# Mutations in an antibody Fv against a glycosyltransferase

The target is a bacterial glycosyltransferase family 2 protein.

Target sequence: MALVDILIPTYGRKTGLAVVLTSLFGQTFSDFNVIVSDQTKEGETYLESIEIQTLAQALRWQGHEVTLHRHLPRRGLAEQRQFLLEQSSAPYVHYLDDDVLLDPSALHAC

Starting Fv, numbered sequentially along each chain: VH: EVQLQESGAELMKPGASVKISCKATGYKFTKGAIEWIKQRPGHSLEWIGEIHPKSGITYYNEKVKGKVTFTADASSNTAYMQLSSLTSEDSAVYYCARLDSDGIYWGQGTTLTVSS VL: DIELTQSPATLSVTPGDSVSLSCRASQSIDEILHWYQQKSHESPRLLIKYADELDSGIPSRFSGSGSGTDFTLSINSVETEDFGVYFCQQLDGDPVTFGGGTKLDIK

Predicted complex (target, then binder):
């Protein structure tokens, strides 16, 4: 169990998700895990893509747990955020949208 | 069954502050967010924002930034909304609500009247 | 913000009539739309969730349809307890928004 769970809702933005996951490699704060929820339609999901799987595995090599959920049917952003919160057991949580790039020190401000 | 009980009606003077409470029962308080909604007389519903009781994270509608502060007390299963620097524009019914996959549950509303 | 436009603003009917209320979103929200009934001096009551799912305990004369930007609430054979204001709500965008309401009046 990490101090912080990073909660990432994604829907149809593979490149956005990849950029957000990439920004997590540069974080100087290391006590975090990652939970992703994807509501992209079956057959169009990108969680199994080489790009996303490689980024997830690289974060795991840094010592983070990375959990990727297909959360269907699509019930909208508000429900997706609630679902992510329910998956978390960390004392603190931080939501990241899939269009945000964090600077290296952002998680210290949690 | 999920129930949200709000504090009673408030009559306030301009410039004052008020704190409205929302006590939740019938579910795990830290499981989900508490939403706050404003309804001025004769107007539609307006989302003010939400608080996630587990983390304390808040989201505010940009239209109310600086007016409203949310807090939550997990030990009493109660969420709070504080409004500051009250004006007549703050006169409204204020609802707390909980949204989850089982439905939406509303408090009974707290009527706030701001009068000179 | 995602704008929800409800029409008509007021609808006057006789009990026994069937009616349809419209909610139109400024961008696609798929099916992420709820319908509420609000009577004078009461909190809103959820009727339909996710465009077409009837909430528990709501009479079957209520139904919803639509996806994308155009949504309809239908009441088959209006009863006297159905008069009030009906709101739509979208939960796909940030922030959550509500329509302006449709008042259902007795003729």

All structures and effects reported here are computed predictions, not measurements.

## Round 1: heavy-chain H52→Y, light-chain I32→F

These mutations place larger rings in CDR-H2 and CDR-L1 of the starting design, whose position on the target is too uncertain to assign contacts. Once they are made, the predicted interaction is undermined. The variant's position is also uncertain.

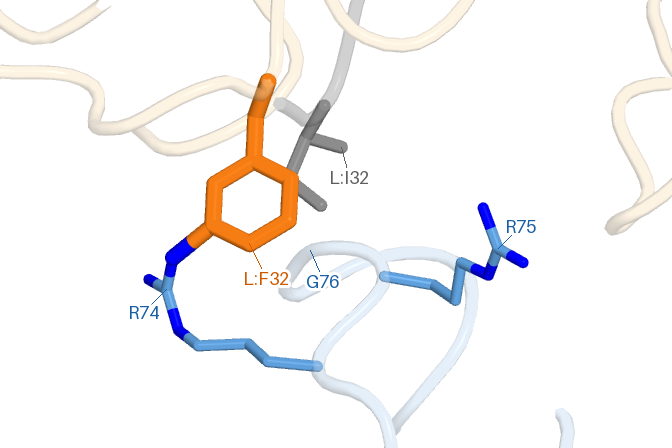
Light-chain I32→F beside target R74, R75 and G76, with the old side chain gray, the new one orange and target residues blue. In every panel, a dashed line is a polar contact in that particular model; the description keeps to bonds found in a majority of the models.

## Round 2: heavy-chain L99→E, light-chain D94→L

CDR-H3 gains a negative charge and CDR-L3 loses one. Under these mutations, the modelled interface becomes weaker, with no reliable contacts to explain why.

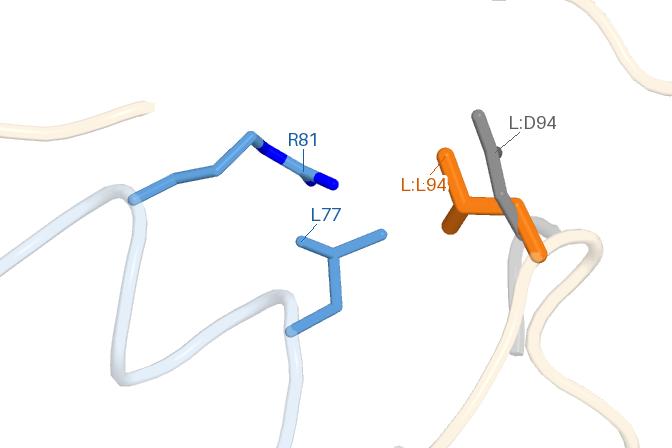
Light-chain D94→L beside target L77 and R81.

## Round 3: heavy-chain H52→Y, light-chain L91→I and D92→S

The CDR-H2 tyrosine now accompanies altered branching and a lost charge in CDR-L3. Put simply, this binder is expected to stick less tightly. Its placement remains unresolved.

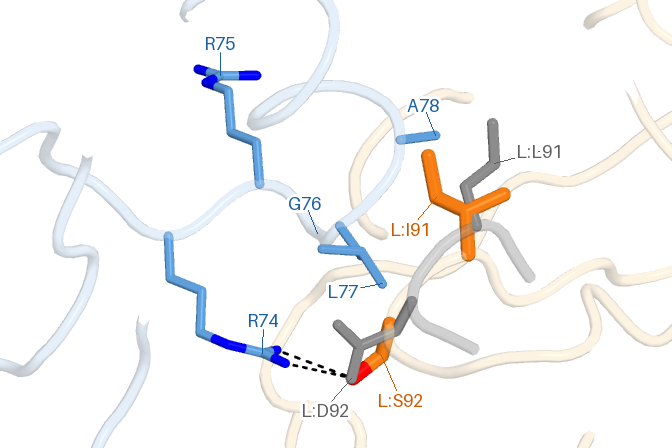
Light-chain L91→I and D92→S beside target R74 through A78.

## Round 4: heavy-chain L99→V, light-chain Y50→G and D94→V

Valines enter CDR-H3 and CDR-L3, and CDR-L2 loses a ring. With these in place, the predicted interaction weakens, again without a dependable structure to interpret.

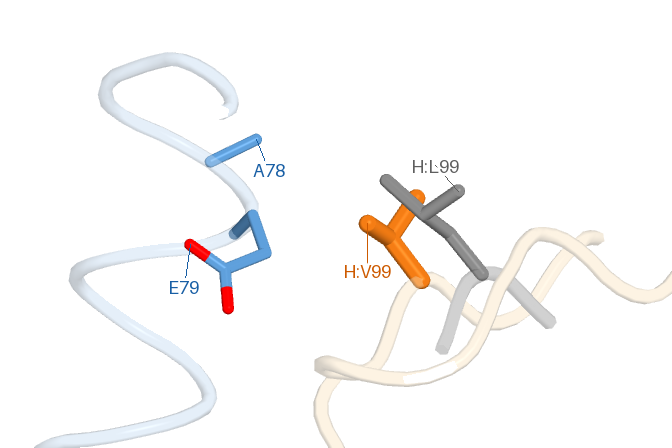
Heavy-chain L99→V beside target A78 and E79.

## Round 5: heavy-chain T30→N and G32→D, light-chain I32→V

CDR-H1 gains an amide and an acid, while a CDR-L1 side chain shortens. The computed interface becomes weaker, for no identifiable reason. The starting sequence remains the best design so far.

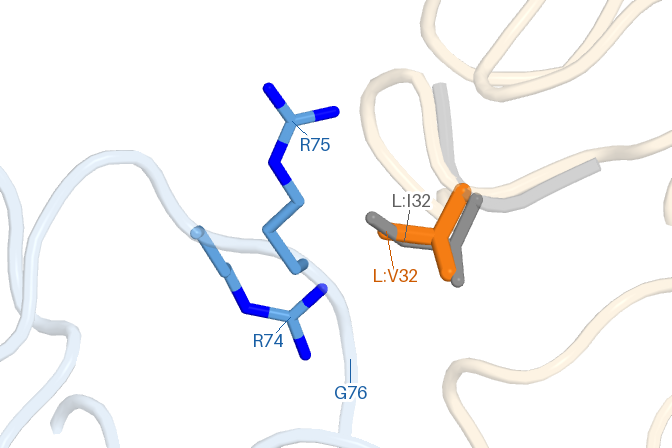
Light-chain I32→V beside target R74, R75 and G76.

## Round 6: heavy-chain A33→V and S55→K

Two small residues without assignable contacts, in CDR-H1 and CDR-H2, grow larger. The binder is predicted to stick more tightly, and both mutations are carried forward.

The Fv now adopts a defined position. Heavy-chain V33 rests against target Q82, while heavy-chain K55 lies along target L85 and V93 and hydrogen-bonds to the A90 backbone. Lysine plausibly suits this site because its hydrocarbon stem covers nonpolar residues while its amine reaches a carbonyl, although neither mutation is tested alone.

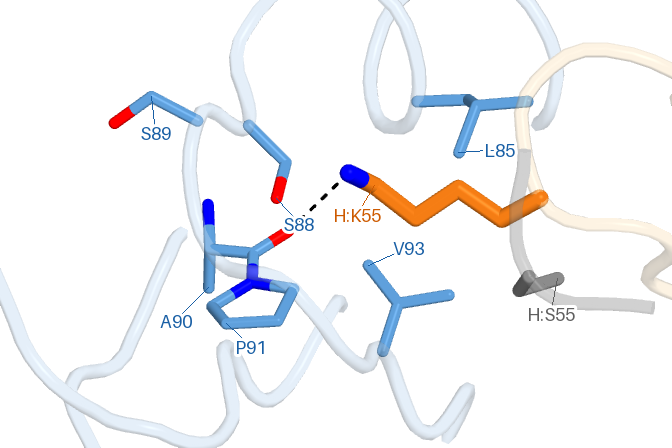
Heavy-chain S55→K beside target L85, A90, P91 and V93.

## Round 7: heavy-chain K55→I and Y59→I, light-chain L91→M

Besides the lysine, this round replaces heavy-chain Y59, which lies against target R81 and Y95, and light-chain L91, which grazes target G76 through A78. Once the mutations are made, the predicted interaction is undermined. The defined position is lost, perhaps because isoleucine supplies neither an amine nor a flat ring.

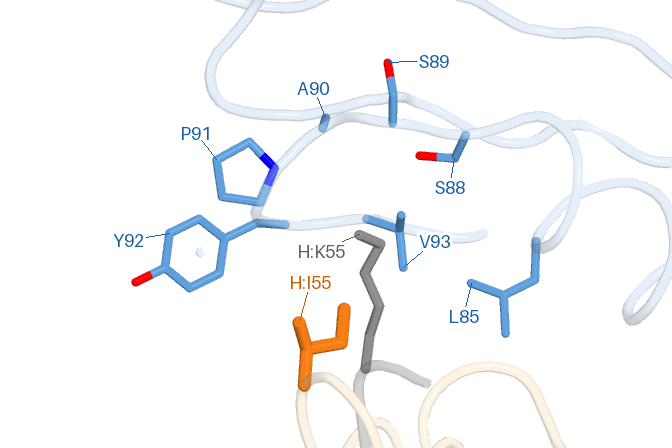
Heavy-chain K55→I, overlaid on the earlier design's pose, beside target L85, A90 and V93.

## Round 8: heavy-chain V33→N and Y59→E, light-chain D30→Y

Heavy-chain V33 contacts target Q82, and heavy-chain Y59 contacts target R81 and Y95. Light-chain D30 hydrogen-bonds to target Y11 and forms a salt bridge with target R74. Under these mutations, the modelled interface becomes weaker. The variant cannot be placed reliably; lost packing and the lost charge pair could both contribute.

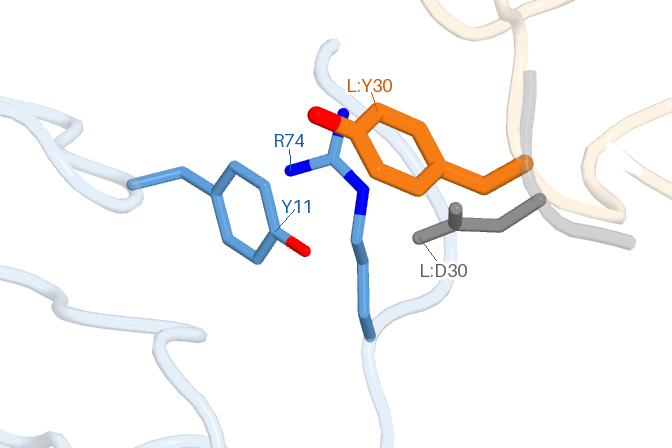
Light-chain D30→Y beside target Y11 and R74.

## Round 9: heavy-chain K55→F, light-chain Y50→D

The lysine spans target L85, A90 and V93, and the tyrosine leans on target R75. Replacing both is expected to make the binder stick far less tightly. No dependable contacts emerge, but phenylalanine cannot donate the lysine's hydrogen bond, and aspartate offers the arginine no ring to lie against.

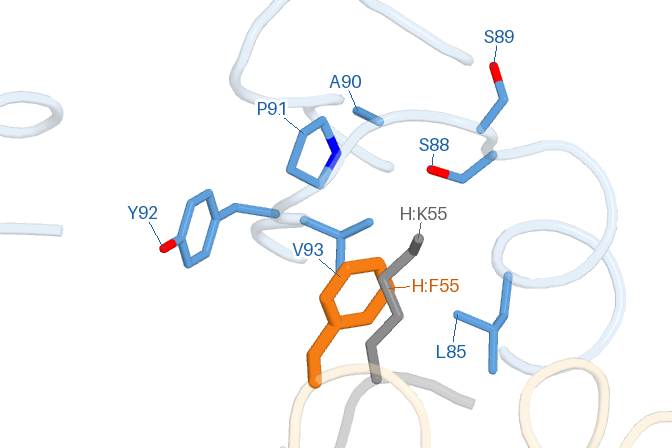
Heavy-chain K55→F beside target L85, A90 and V93.

## Round 10: heavy-chain K55→N, light-chain D30→G

These mutations shorten the side chain reaching target A90 and remove the one engaging target Y11 and R74. Once they are made, the predicted interaction weakens. Placement becomes uncertain, possibly because neither replacement reaches those partners.

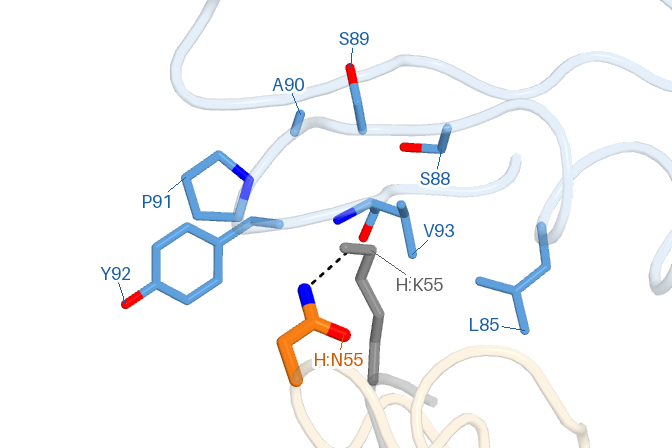
Heavy-chain K55→N beside target L85, A90 and V93.

## Round 11: heavy-chain Y59→W

The CDR-H2 tyrosine against target R81 and Y95 becomes tryptophan. Under this single mutation, the modelled interface becomes much stronger, giving a new best design so far.

The broader ring keeps the same partners and may cover them better. Target Q82 gains hydrogen bonds from heavy-chain H52 and the heavy-chain T30 backbone, while losing one to the heavy-chain K31 backbone. Some of the benefit may therefore come from neighbouring residues resettling.

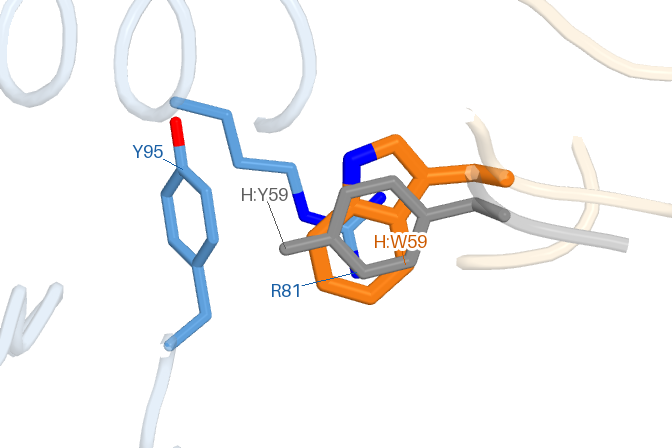
Heavy-chain Y59→W beside target R81 and Y95.

## Round 12: heavy-chain G32→A and V33→A, light-chain D92→E

Heavy-chain G32 skims target Q82, heavy-chain V33 presses against it, and light-chain D92 pairs with target R74. Put simply, the mutated binder is predicted to stick less tightly.

Light-chain E92 keeps the salt bridge and adds a backbone hydrogen bond to target L77. Target Q82 bonds to the heavy-chain A33 backbone but loses the valine's packing and its bonds to heavy-chain T30 and H52, which may outweigh the gains.

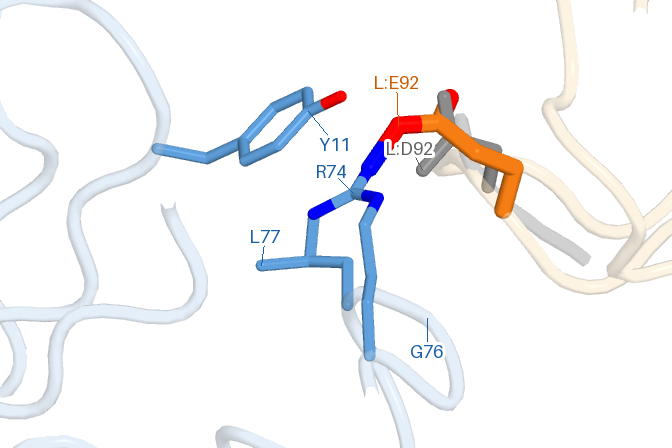
Light-chain D92→E beside target Y11, R74, G76 and L77.

## Round 13: heavy-chain K55→D

This mutation shortens the residue contacting target L85, A90 and V93 and reverses its charge. Once it is made, the predicted interaction is severely undermined. The Fv has no clear placement, and the lysine's importance is here isolated: aspartate probably covers little nonpolar surface and cannot donate a hydrogen bond to backbone carbonyls.

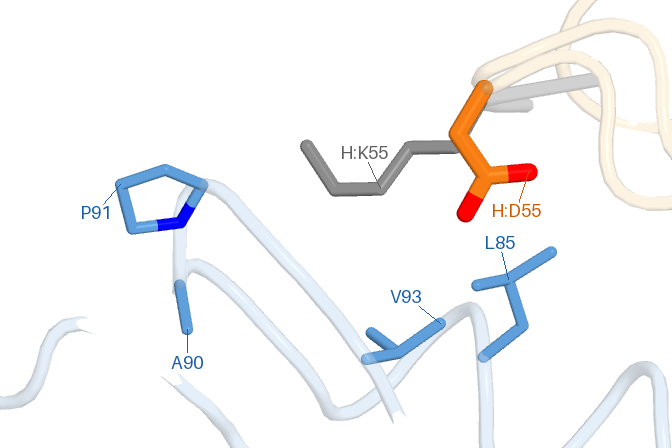
Heavy-chain K55→D, overlaid on the earlier design's pose, beside target L85, A90, P91 and V93.

## Round 14: heavy-chain H52→M and K55→Y

The same lysine changes together with the histidine, which contacts target R81, Q82 and L85 and hydrogen-bonds to Q82. Under these mutations, the computed interface becomes much weaker.

Heavy-chain Y55 retains the lysine's partners and adds target P91 and Y92. Heavy-chain M52 meets target L85 and Y95 but not Q82, which also loses contact with heavy-chain T30 and V33. The added packing apparently cannot offset the disruption at target Q82, the lost positive charge, or both.

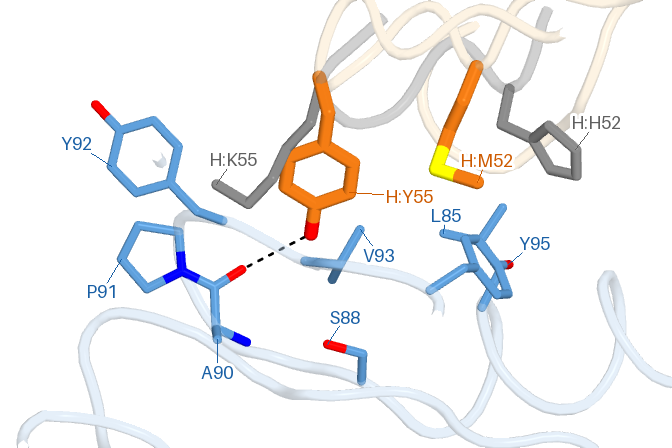
Heavy-chain K55→Y and H52→M, with the old binder overlaid on the new pose, beside target L85, A90, V93 and Y95.

## Round 15: heavy-chain E50→Y, H52→L and S101→Y

The glutamate brushes target A78 and R81, the histidine bonds to target Q82, and the CDR-H3 serine contacts target R75 and E79. Replacing them is expected to make the binder stick far less tightly.

The Fv shifts. Heavy-chain Y101 gains a hydrogen bond to target R75, but heavy-chain Y50 only grazes target Y95, and heavy-chain L52 retains only target L85. Lost bonding to target Q82 is again a plausible contributor.

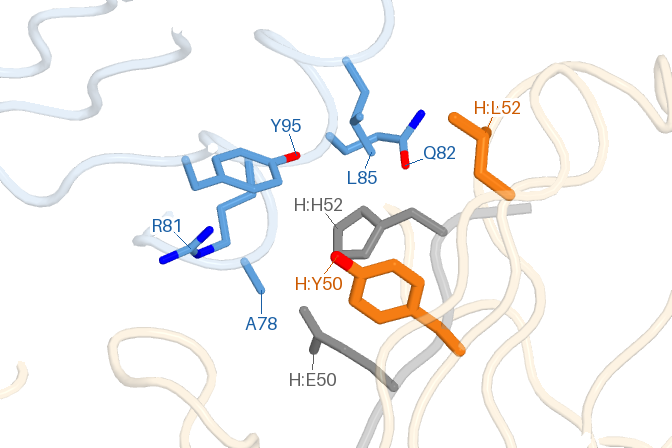
Heavy-chain H52→L and E50→Y beside target A78, R81, Q82, L85 and Y95.

## Round 16: heavy-chain W59→F, light-chain L91→I and D92→N

The tryptophan lies against target R81 and Y95, the leucine shares a backbone hydrogen bond with target L77, and the aspartate pairs with target R74. Once the mutations are made, the predicted interaction is strengthened, and all three are kept.

Heavy-chain F59 preserves the ring contacts. Light-chain I91 keeps its backbone bond and adds packing against target G76, while light-chain N92 hydrogen-bonds to target R74 and contacts target Y11. Heavy-chain E50 gains a salt bridge to target R81, and light-chain D30 switches its own from target R74 to K41, although heavy-chain K54 loses hydrogen bonds. A closer CDR-L3 fit may help, but no single mutation can be credited.

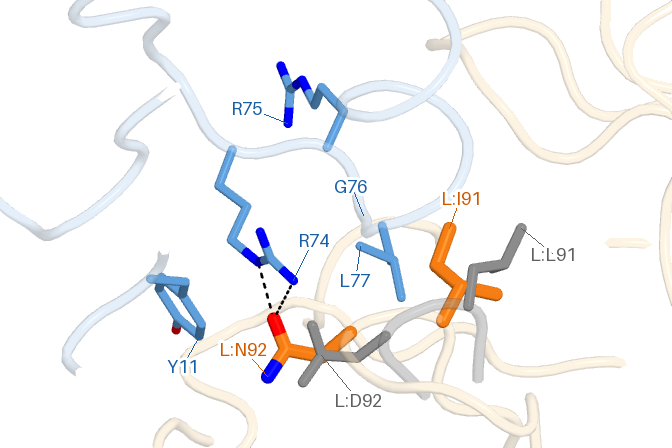
Light-chain D92→N and L91→I beside target Y11 and R74 through L77.

## The resulting design: heavy-chain A33→V, S55→K and Y59→F, light-chain L91→I and D92→N

The round 16 design is the best overall, with a confidently modelled interface predicted to be far stronger than at the start.

Final sequence: VH: EVQLQESGAELMKPGASVKISCKATGYKFTKGVIEWIKQRPGHSLEWIGEIHPKKGITFYNEKVKGKVTFTADASSNTAYMQLSSLTSEDSAVYYCARLDSDGIYWGQGTTLTVSS VL: DIELTQSPATLSVTPGDSVSLSCRASQSIDEILHWYQQKSHESPRLLIKYADELDSGIPSRFSGSGSGTDFTLSINSVETEDFGVYFCQQINGDPVTFGGGTKLDIK

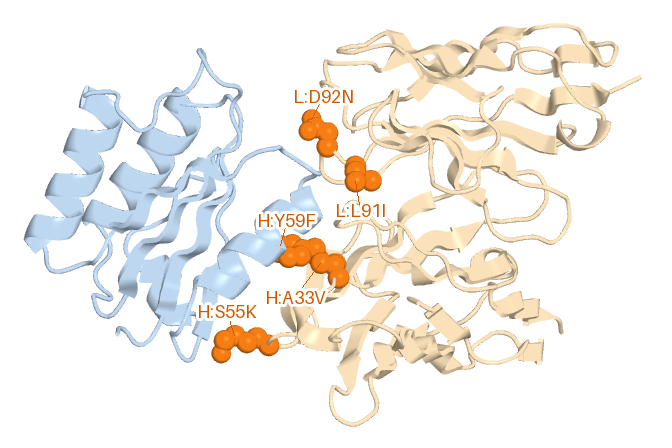
The whole final complex, with the target pale blue, the binder pale orange and side chains that differ from the start as orange spheres.

## What the target wants from a binder

On the heavy chain, the predictions favor lysine at 55, reaching across target V93 to the A90 and P91 backbone, and an aromatic ring at 59 against target R81 and Y95. Tryptophan there outperforms tyrosine, while phenylalanine is tested only in combination. Heavy-chain H52, V33 and the T30 backbone hold target Q82 through hydrogen bonds and compact packing.

On the light chain, they favor branched, nonpolar I91 together with polar N92 along target R74 through L77. Acids meet the target's positive charges: heavy-chain E50 and light-chain D94 at target R81, heavy-chain D102 and light-chain E53 at target R75, and light-chain D30 at target K41.

The predictions argue most directly against aspartate at heavy-chain 55. Combined mutations also suggest avoiding other replacements of that lysine, nonpolar residues at heavy-chain 52, nonaromatic residues at heavy-chain 59, and the loss of light-chain D30 or Y50.